The binder covers a largely nonpolar surface of an interleukin-8-like protein from galeoid sharks, where a helix lies beside a proline-containing loop and short helical turn, with basic residues around the rim.

Target sequence: MNSKVTLIILILFALYMDSTQAGRTGMNLRCNCIKTRSKPIHPKLIQDIKILKSRPHCPNVEIIVSVKGNEVCLNPKALWVKMIVNSFFKKQMNFSEEKADV

Starting minibinder, 93 residues: SLDVAKEAFLELHAYIYQILTDEPPENGEETDEQKAARKEFEAKLDKAKSLKEAMDVFEDVHLKVGKKNGKVDEAKDLIAEAMRMVLAVVANN

Computed backbone of the complex, before any changes:
């Protein structure tokens, strides 16, 4: 087999490997969060919360909060993070109720 | 298991204590008061020999913190939510 055929086979194999990445190596490279904060954050410090669902290039759910102008990644499986998310949605529900009174 | 419940309560203590005292950590680190409270809670929790005892310790500690800080109703809500989460974690093991 000549070198052109060998190169084509390598390219097809690389494309095959990319399409079968049930593996591991590419997923975290395209997520926004590499590490998550382990220590709890007081909710009054949180300026904004973004919840990113699983998507083709990042299978992880990502929770990103703004704290004093910095973005911080939170572990969506941590219990205190779940309490933060619940508290944030509770505040939005109360805000809507106050608006309905007007 | 009891160990799973205790780990969950310790995690939730740190968050709930900050809320009830309205005291965020300084520069991302526990204050001396926060560390002392966590160690005191952990010591009480270590003595619990059943899930019920661990739940009672968690409730008693955090109701006291809520009362001291004028946040009894908020403490009750946070305790109830924490209990539901811990029971769910234990049931899934």
């Amino acid at each position: 087999m000549n070198s052109k055929v060998t190169l084509i086979i390598l390219i097809l194999f690389a494309l095959y490997m990319d399409s079968t990445q049930a593996g591991r190596t590419g997923m975290n490279l395209r997520c926004n969060c590499i590490k998550t904060r382990s220590k709890p954050i007081h909710p009054k410090l949180i300026q904004d919360i973004k919840i990113l669902k699983s998507r083709p290039h990042c299978p992880n759910v990502e929770i990103i909060v703004s704290v004093k102008g910095n973005e911080v990644c939170l572990n969506p499986k941590a219990l205190w993070v779940k309490m933060i998310v619940n508290s944030f949605f509770k505040k939005q529900m109360n805000f809507s109720e106050e608006k309905a009174d007007v | 298991s009891l160990d799973v419940a205790k780990e969950a309560f310790l995690e939730l203590h740190a968050y709930i204590y900050q809320i009830l005292t309205d005291e965020p950590p300084e520069n991302g680190e526990e204050t001396d008061e926060q560390k002392a409270a966590r160690k005191e809670f952990e010591a009480k929790l270590d003595k619990a020999k059943s899930l019920k005892e661990a739940m009672d310790v968690f409730e008693d500690v955090h109701l006291k913190v809520g009362k001291k800080n004028g946040k009894v109703d908020e403490a009750k809500d946070l305790i109830a939510e924490a209990m539901r989460m811990v029971l769910a974690v234990v049931a899934n093991n």

Structures and outcomes alike come from computer prediction, not from any assay.

At the start, the binder's first helix sets Y15 among the target's P40, P43, W80, M83 and I84, while binder E11 hydrogen-bonds to the backbone of target L79 and W80. The following loop lies over target H42, K44 and L45, and the fourth helix covers target L79, K82 and M83. Each trial makes swaps in the best binder so far, called the reference, and is compared with it.

What does E23N/L78K do to the starting design?

Result: It is predicted to bind better and becomes the reference. Binder residue 23, in the loop, only grazes target H42 before and after, and residue 78, in the fourth helix, stays at the fringe of target M83. These contacts do not explain the gain.

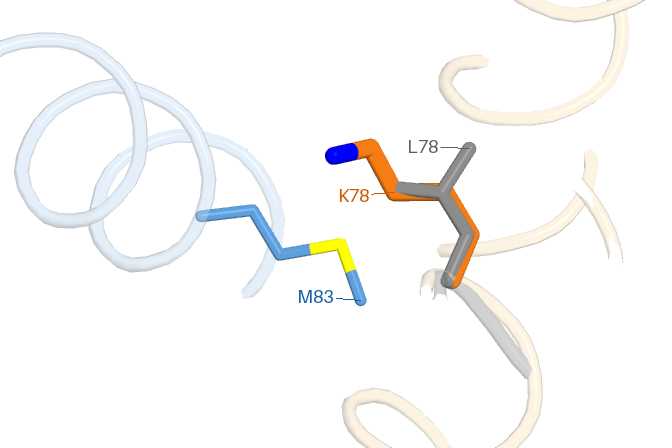
L78K beside target M83, with the old side chain gray, the new one orange and the target's residues blue. Each close-up shows one of several predicted models, with close polar atoms joined by dashes; a bond that most other predictions lack is treated as absent in the text.

How does E26Y fare on its own?

Result: Predicted binding is about the same, so the reference stays. In the binder's loop, glutamate's salt bridge with target K68 gives way to tyrosine resting against the same lysine, perhaps an even trade.

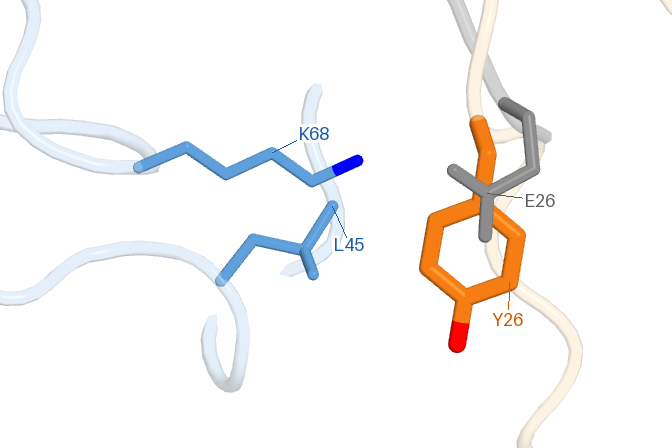
E26Y with target L45 and K68.

What should we expect from A14T/I16A/E29H/E81D?

Result: The design is predicted to bind far worse and is dropped. In the reference, binder A14 meets target P40, I16 and E81 lie against target M83, E81 hydrogen-bonds to target N86, and E29 skims target K39. The variant cannot be placed reliably. Shortening residues 16 and 81 may uncover the methionine, but no swap can be singled out.

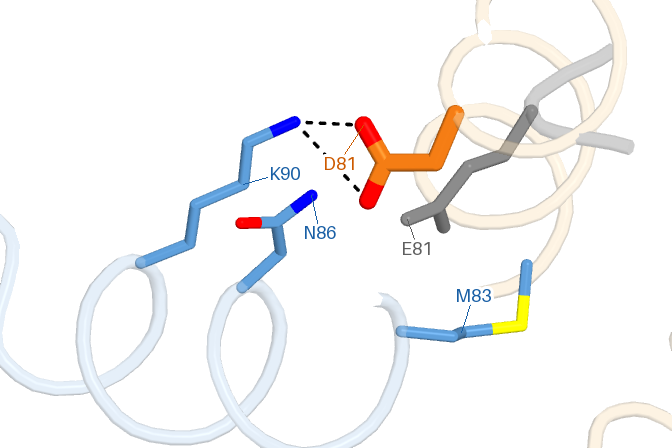
E81D with target M83, N86 and K90.

Where does L12M/E26D/E29Y/K78Q take us?

Result: These swaps are predicted to impair binding and are not kept. Methionine at binder position 12 adds target W80 to leucine's partners, L79 and M83, while Q78 stays marginal. However, the shorter D26 loses the salt bridge to target K68, and Y29 loses a faint contact with target K39. Binder I16 also leaves target M83, and D22 gives up its hydrogen bond to target H42. The losses plausibly outweigh the additions.

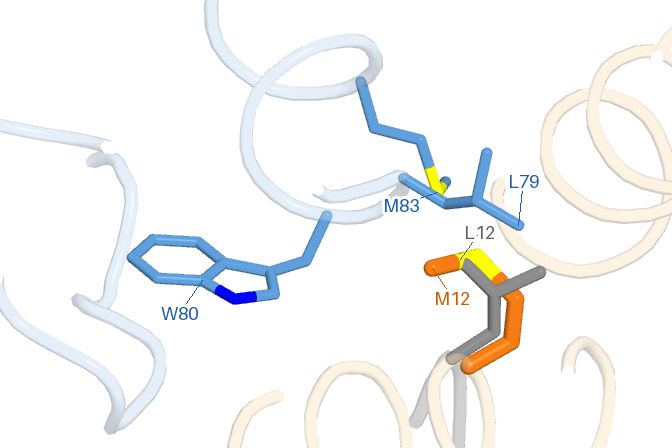
L12M with target L79, W80 and M83.

What happens with F9L/P24E/E26Y/N27D?

Result: The design is predicted to bind more tightly, and all four swaps carry forward. Binder Y26 replaces the salt bridge to target K68 with packing against target R37, I41, L45, V67 and K68, plus a backbone hydrogen bond to R37. Binder E24 keeps proline's contacts with target H42 and L45, while residues 9 and 27 make no lasting contact. Since E26Y alone is neutral, the other swaps evidently matter, perhaps by letting the loop settle differently.

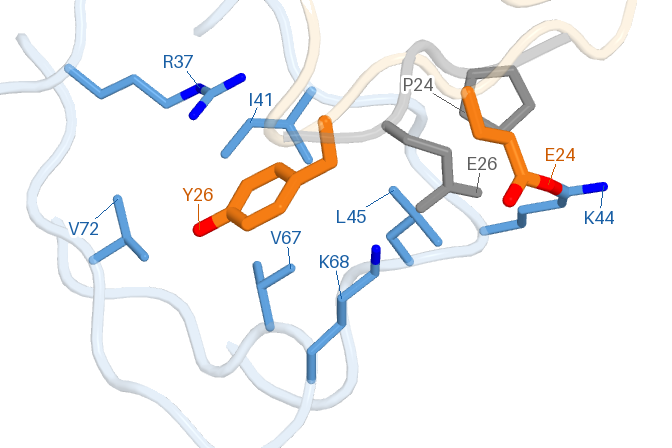
E26Y and P24E with target R37, I41, K44, L45, V67, K68 and V72.

And the single swap Q18L?

Result: It is predicted to improve binding and joins the reference. By this stage, glutamine at this first-helix position only brushes target P40 and H42, whereas leucine fits against P40, I41 and H42. A branched nonpolar side chain probably suits these rings and hydrocarbon surfaces better than a polar amide does.

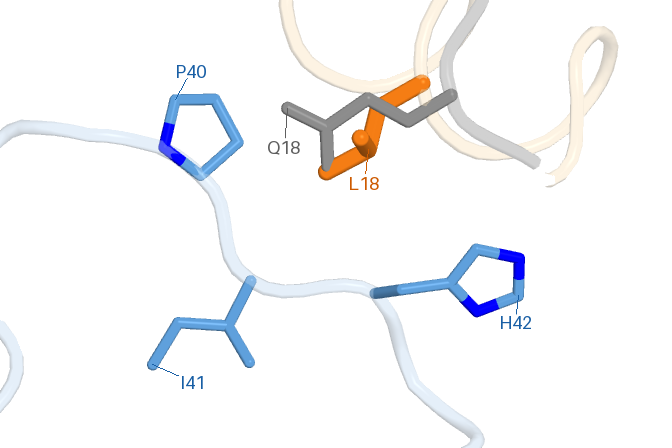
Q18L with target P40, I41 and H42.

How does Y15D/E24D/Y26D/D46E compare?

Result: Predicted binding is far weaker, and the reference stands. No dependable bound arrangement emerges. Beforehand, binder Y15 fills the nonpolar patch around target W80, E24 pairs with target K44, Y26 meets target R37 and V67, and D46 has no stable partner. Putting a small charged group in place of Y15's ring is a likely cause, though it is not tested alone.

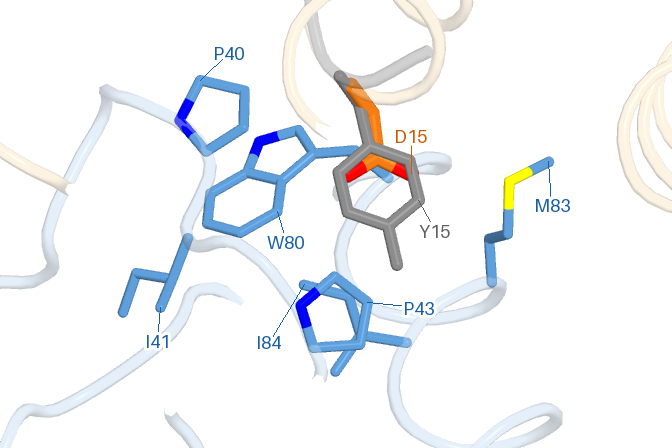
Y15D with target P40, I41, P43, W80, M83 and I84.

What about A5V/Y26D?

Result: Predicted binding is essentially unchanged, and neither swap is kept. Binder residue 5 makes no stable contact in either form. Aspartate at 26 loses the contacts with target R37 and V67 and only just reaches target K68, and binder G28 loses a backbone hydrogen bond to target K39. The tyrosine therefore appears dispensable here.

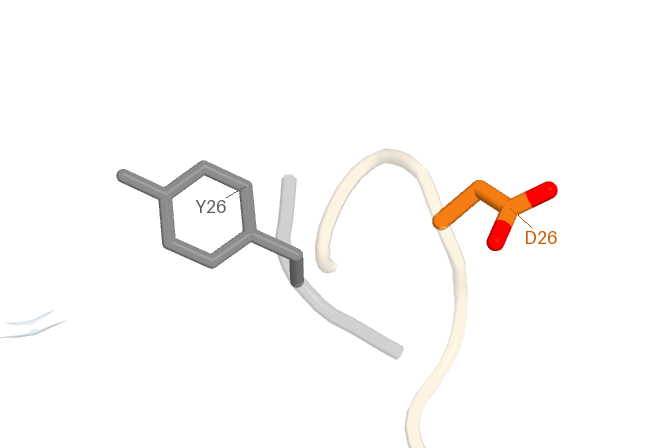
Y26D, with the old binder laid onto the new pose and no target residue near enough to draw.

What does A82L bring?

Result: The design is predicted to bind more weakly, so alanine stays. On the binder's fourth helix, leucine presses on target M83, which alanine hardly reaches, but binder L12, I16 and K78 all lose their packing against it. The added bulk seems to displace the methionine's existing partners.

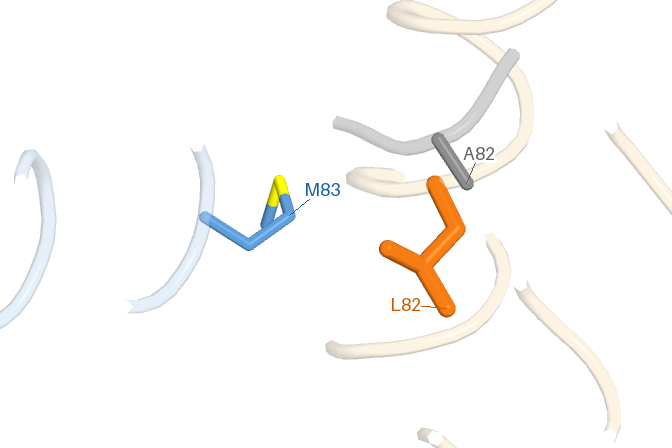
A82L with target M83.

Suppose we make A8E/E11D/L12A/L18A?

Result: This set is predicted to impair binding severely and is discarded. In the reference, binder A8 skirts target L79, E11 bonds to the backbone of target L79 and W80, L12 covers target L79 and M83, and L18 covers target P40 to H42. The variant's placement is too uncertain to read, but shortening so much of the first helix's binding face probably removes essential support.

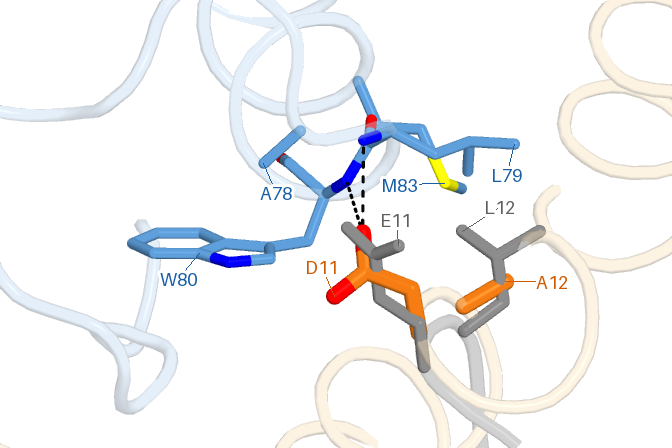
E11D and L12A with target A78, L79, W80 and M83.

How does the binder respond to L12F/K78M?

Result: It is predicted to bind worse, leaving the reference unchanged. Binder F12 meets target L79 and M83 as leucine does, and M78 meets target M83 as lysine does, but binder I16 loses its hold on that methionine. Both replacements of L12 that yield a readable structure lose this contact, hinting that leucine's shape fits best, though both also change position 78.

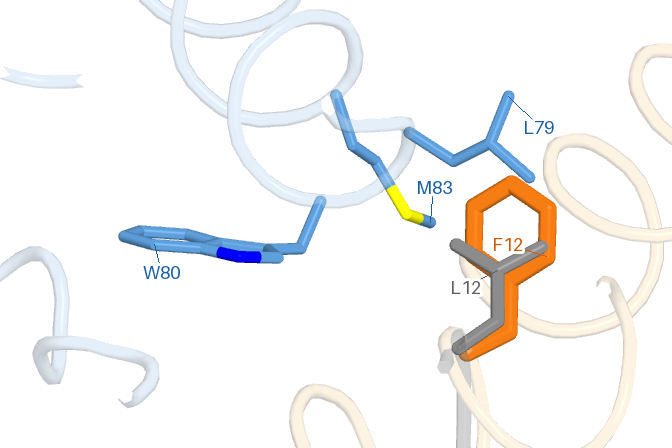
L12F with target L79, W80 and M83.

What follows from E11D/A14Y/L18Y/V57A?

Result: The design is predicted to bind far more weakly and is set aside. Binder D11 loses glutamate's hydrogen bonds to the backbone of target L79 and W80, plausibly because it is one carbon shorter. Binder Y18 retains target P40 but loses I41 and H42, Y14 touches target P40 as alanine does, and residue 57 stays out of contact. The blame cannot be divided among them.

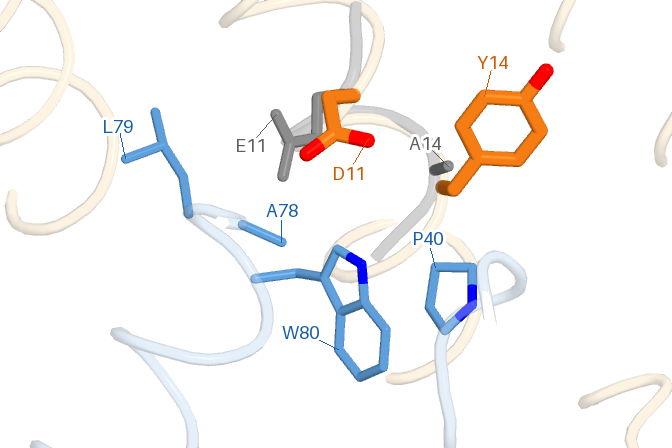
E11D and A14Y with target P40, A78, L79 and W80.

What would you guess for V4K/D22T/Y26I?

Result: These swaps are predicted to improve binding and give a new reference. Binder D22 hydrogen-bonds to target H42 and pairs with target K44; T22 instead nestles against H42 and makes a backbone hydrogen bond to it. Binder I26 gives up target R37 and V67 and merely grazes L45, while residue 4 remains uninvolved. Nearby, binder N23 gains a backbone hydrogen bond to target K44, and P25 settles onto target H42 and K44. A reseated loop may account for the gain.

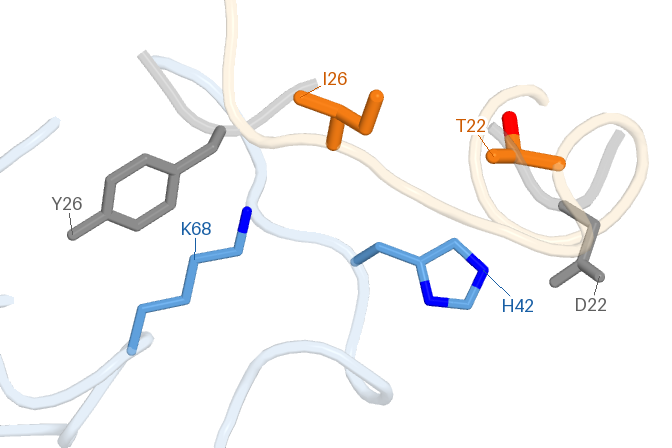
Y26I and D22T with target H42 and K68, the old binder laid onto the new pose.

How does L18E/K78R turn out?

Result: The binder is predicted to bind far worse, and both swaps are dropped. Binder E18 gains a salt bridge with target K39 and keeps H42 but loses P40. Binder R78 turns a faint contact with target S87 into a hydrogen bond, while T22 loses its packing against target H42. The new polar contacts apparently fail to replace nonpolar ones, which fits the Q18L trial.

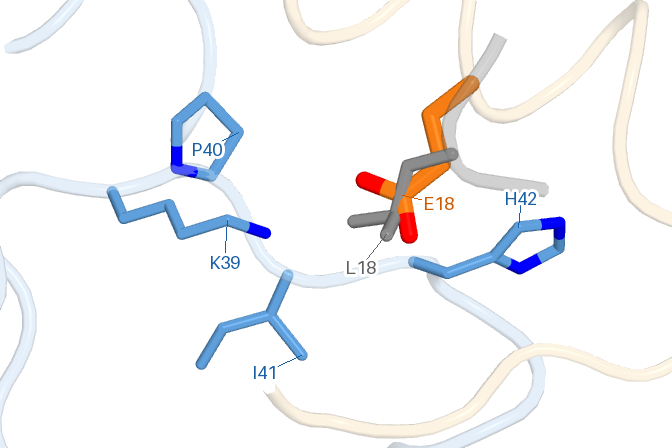
L18E with target K39, P40, I41 and H42.

What is the effect of I16F/D27E/M85L?

Result: It is predicted to impair binding, so the reference holds. Binder F16 still meets target M83, and L85 still meets target L79, K82 and M83, but E27 loses the salt bridge that aspartate now makes with target R37. Although binder A14, K78 and A82 gain packing, E11 loses its hydrogen bond to target W80 and L12 leaves target M83. The new shapes may shift the first helix.

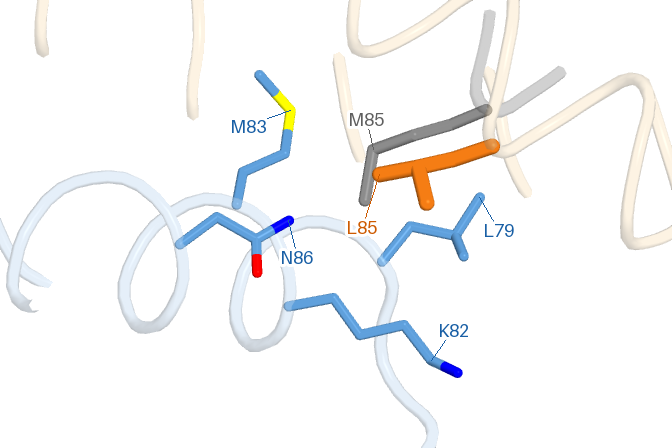
M85L with target L79, K82, M83 and N86.

What does P25N change?

Result: The design is predicted to bind more weakly, and proline stays. Binder P25 rests on target H42, K44 and L45, whereas asparagine finds no lasting contact, and binder T22 also stops packing against H42. Proline probably supplies both a nonpolar surface and a restraint on the loop's shape.

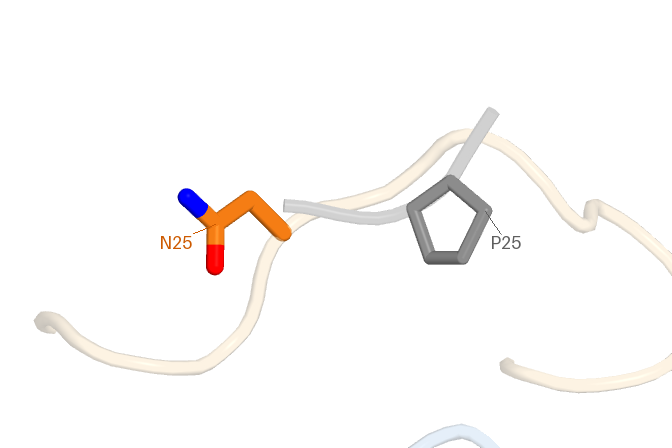
P25N, with the old binder laid onto the new pose and no target residue close enough to show.

The best design overall comes from the V4K/D22T/Y26I trial. It differs from the start by V4K/F9L/Q18L/D22T/E23N/P24E/E26I/N27D/L78K and is predicted to bind far better.

Final sequence: SLDKAKEALLELHAYIYLILTTNEPIDGEETDEQKAARKEFEAKLDKAKSLKEAMDVFEDVHLKVGKKNGKVDEAKDKIAEAMRMVLAVVANN

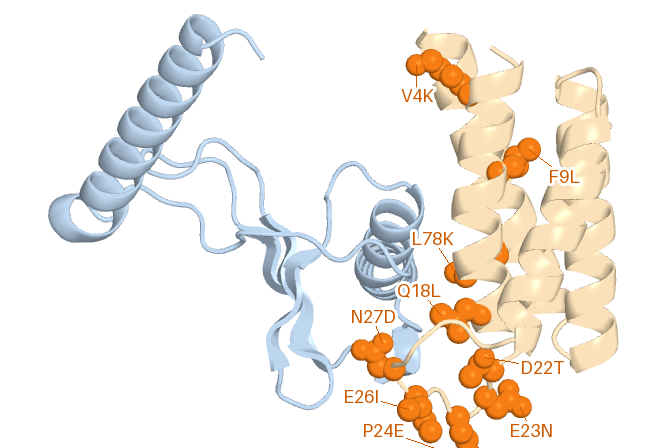
The whole final complex, with the target pale blue, the binder pale orange and side chains that differ from the start as orange spheres.

So what does this target want from a binder? The predictions favor a first helix with a glutamate at 11 long enough to reach the backbone of target L79 and W80, an aromatic Y15 in the central nonpolar patch, and aliphatic L12, I16, L18 and I19 around it. Of these, only leucine at 18, against target P40 and H42, is supported by a single swap. On the fourth helix, binder E81, M85 and V89 complete the cover over target L79 and M83, with a small residue at 82.

In the binder's loop, the predictions favor proline at 25 and a conformation in which T22 and N23 make backbone hydrogen bonds to target H42 and K44. Binder D27 pairs with target R37, while position 26 is tolerant. They argue against extra bulk around target M83 and, from combined swaps, against shortening binder E11 or placing acids at binder positions 15 and 18.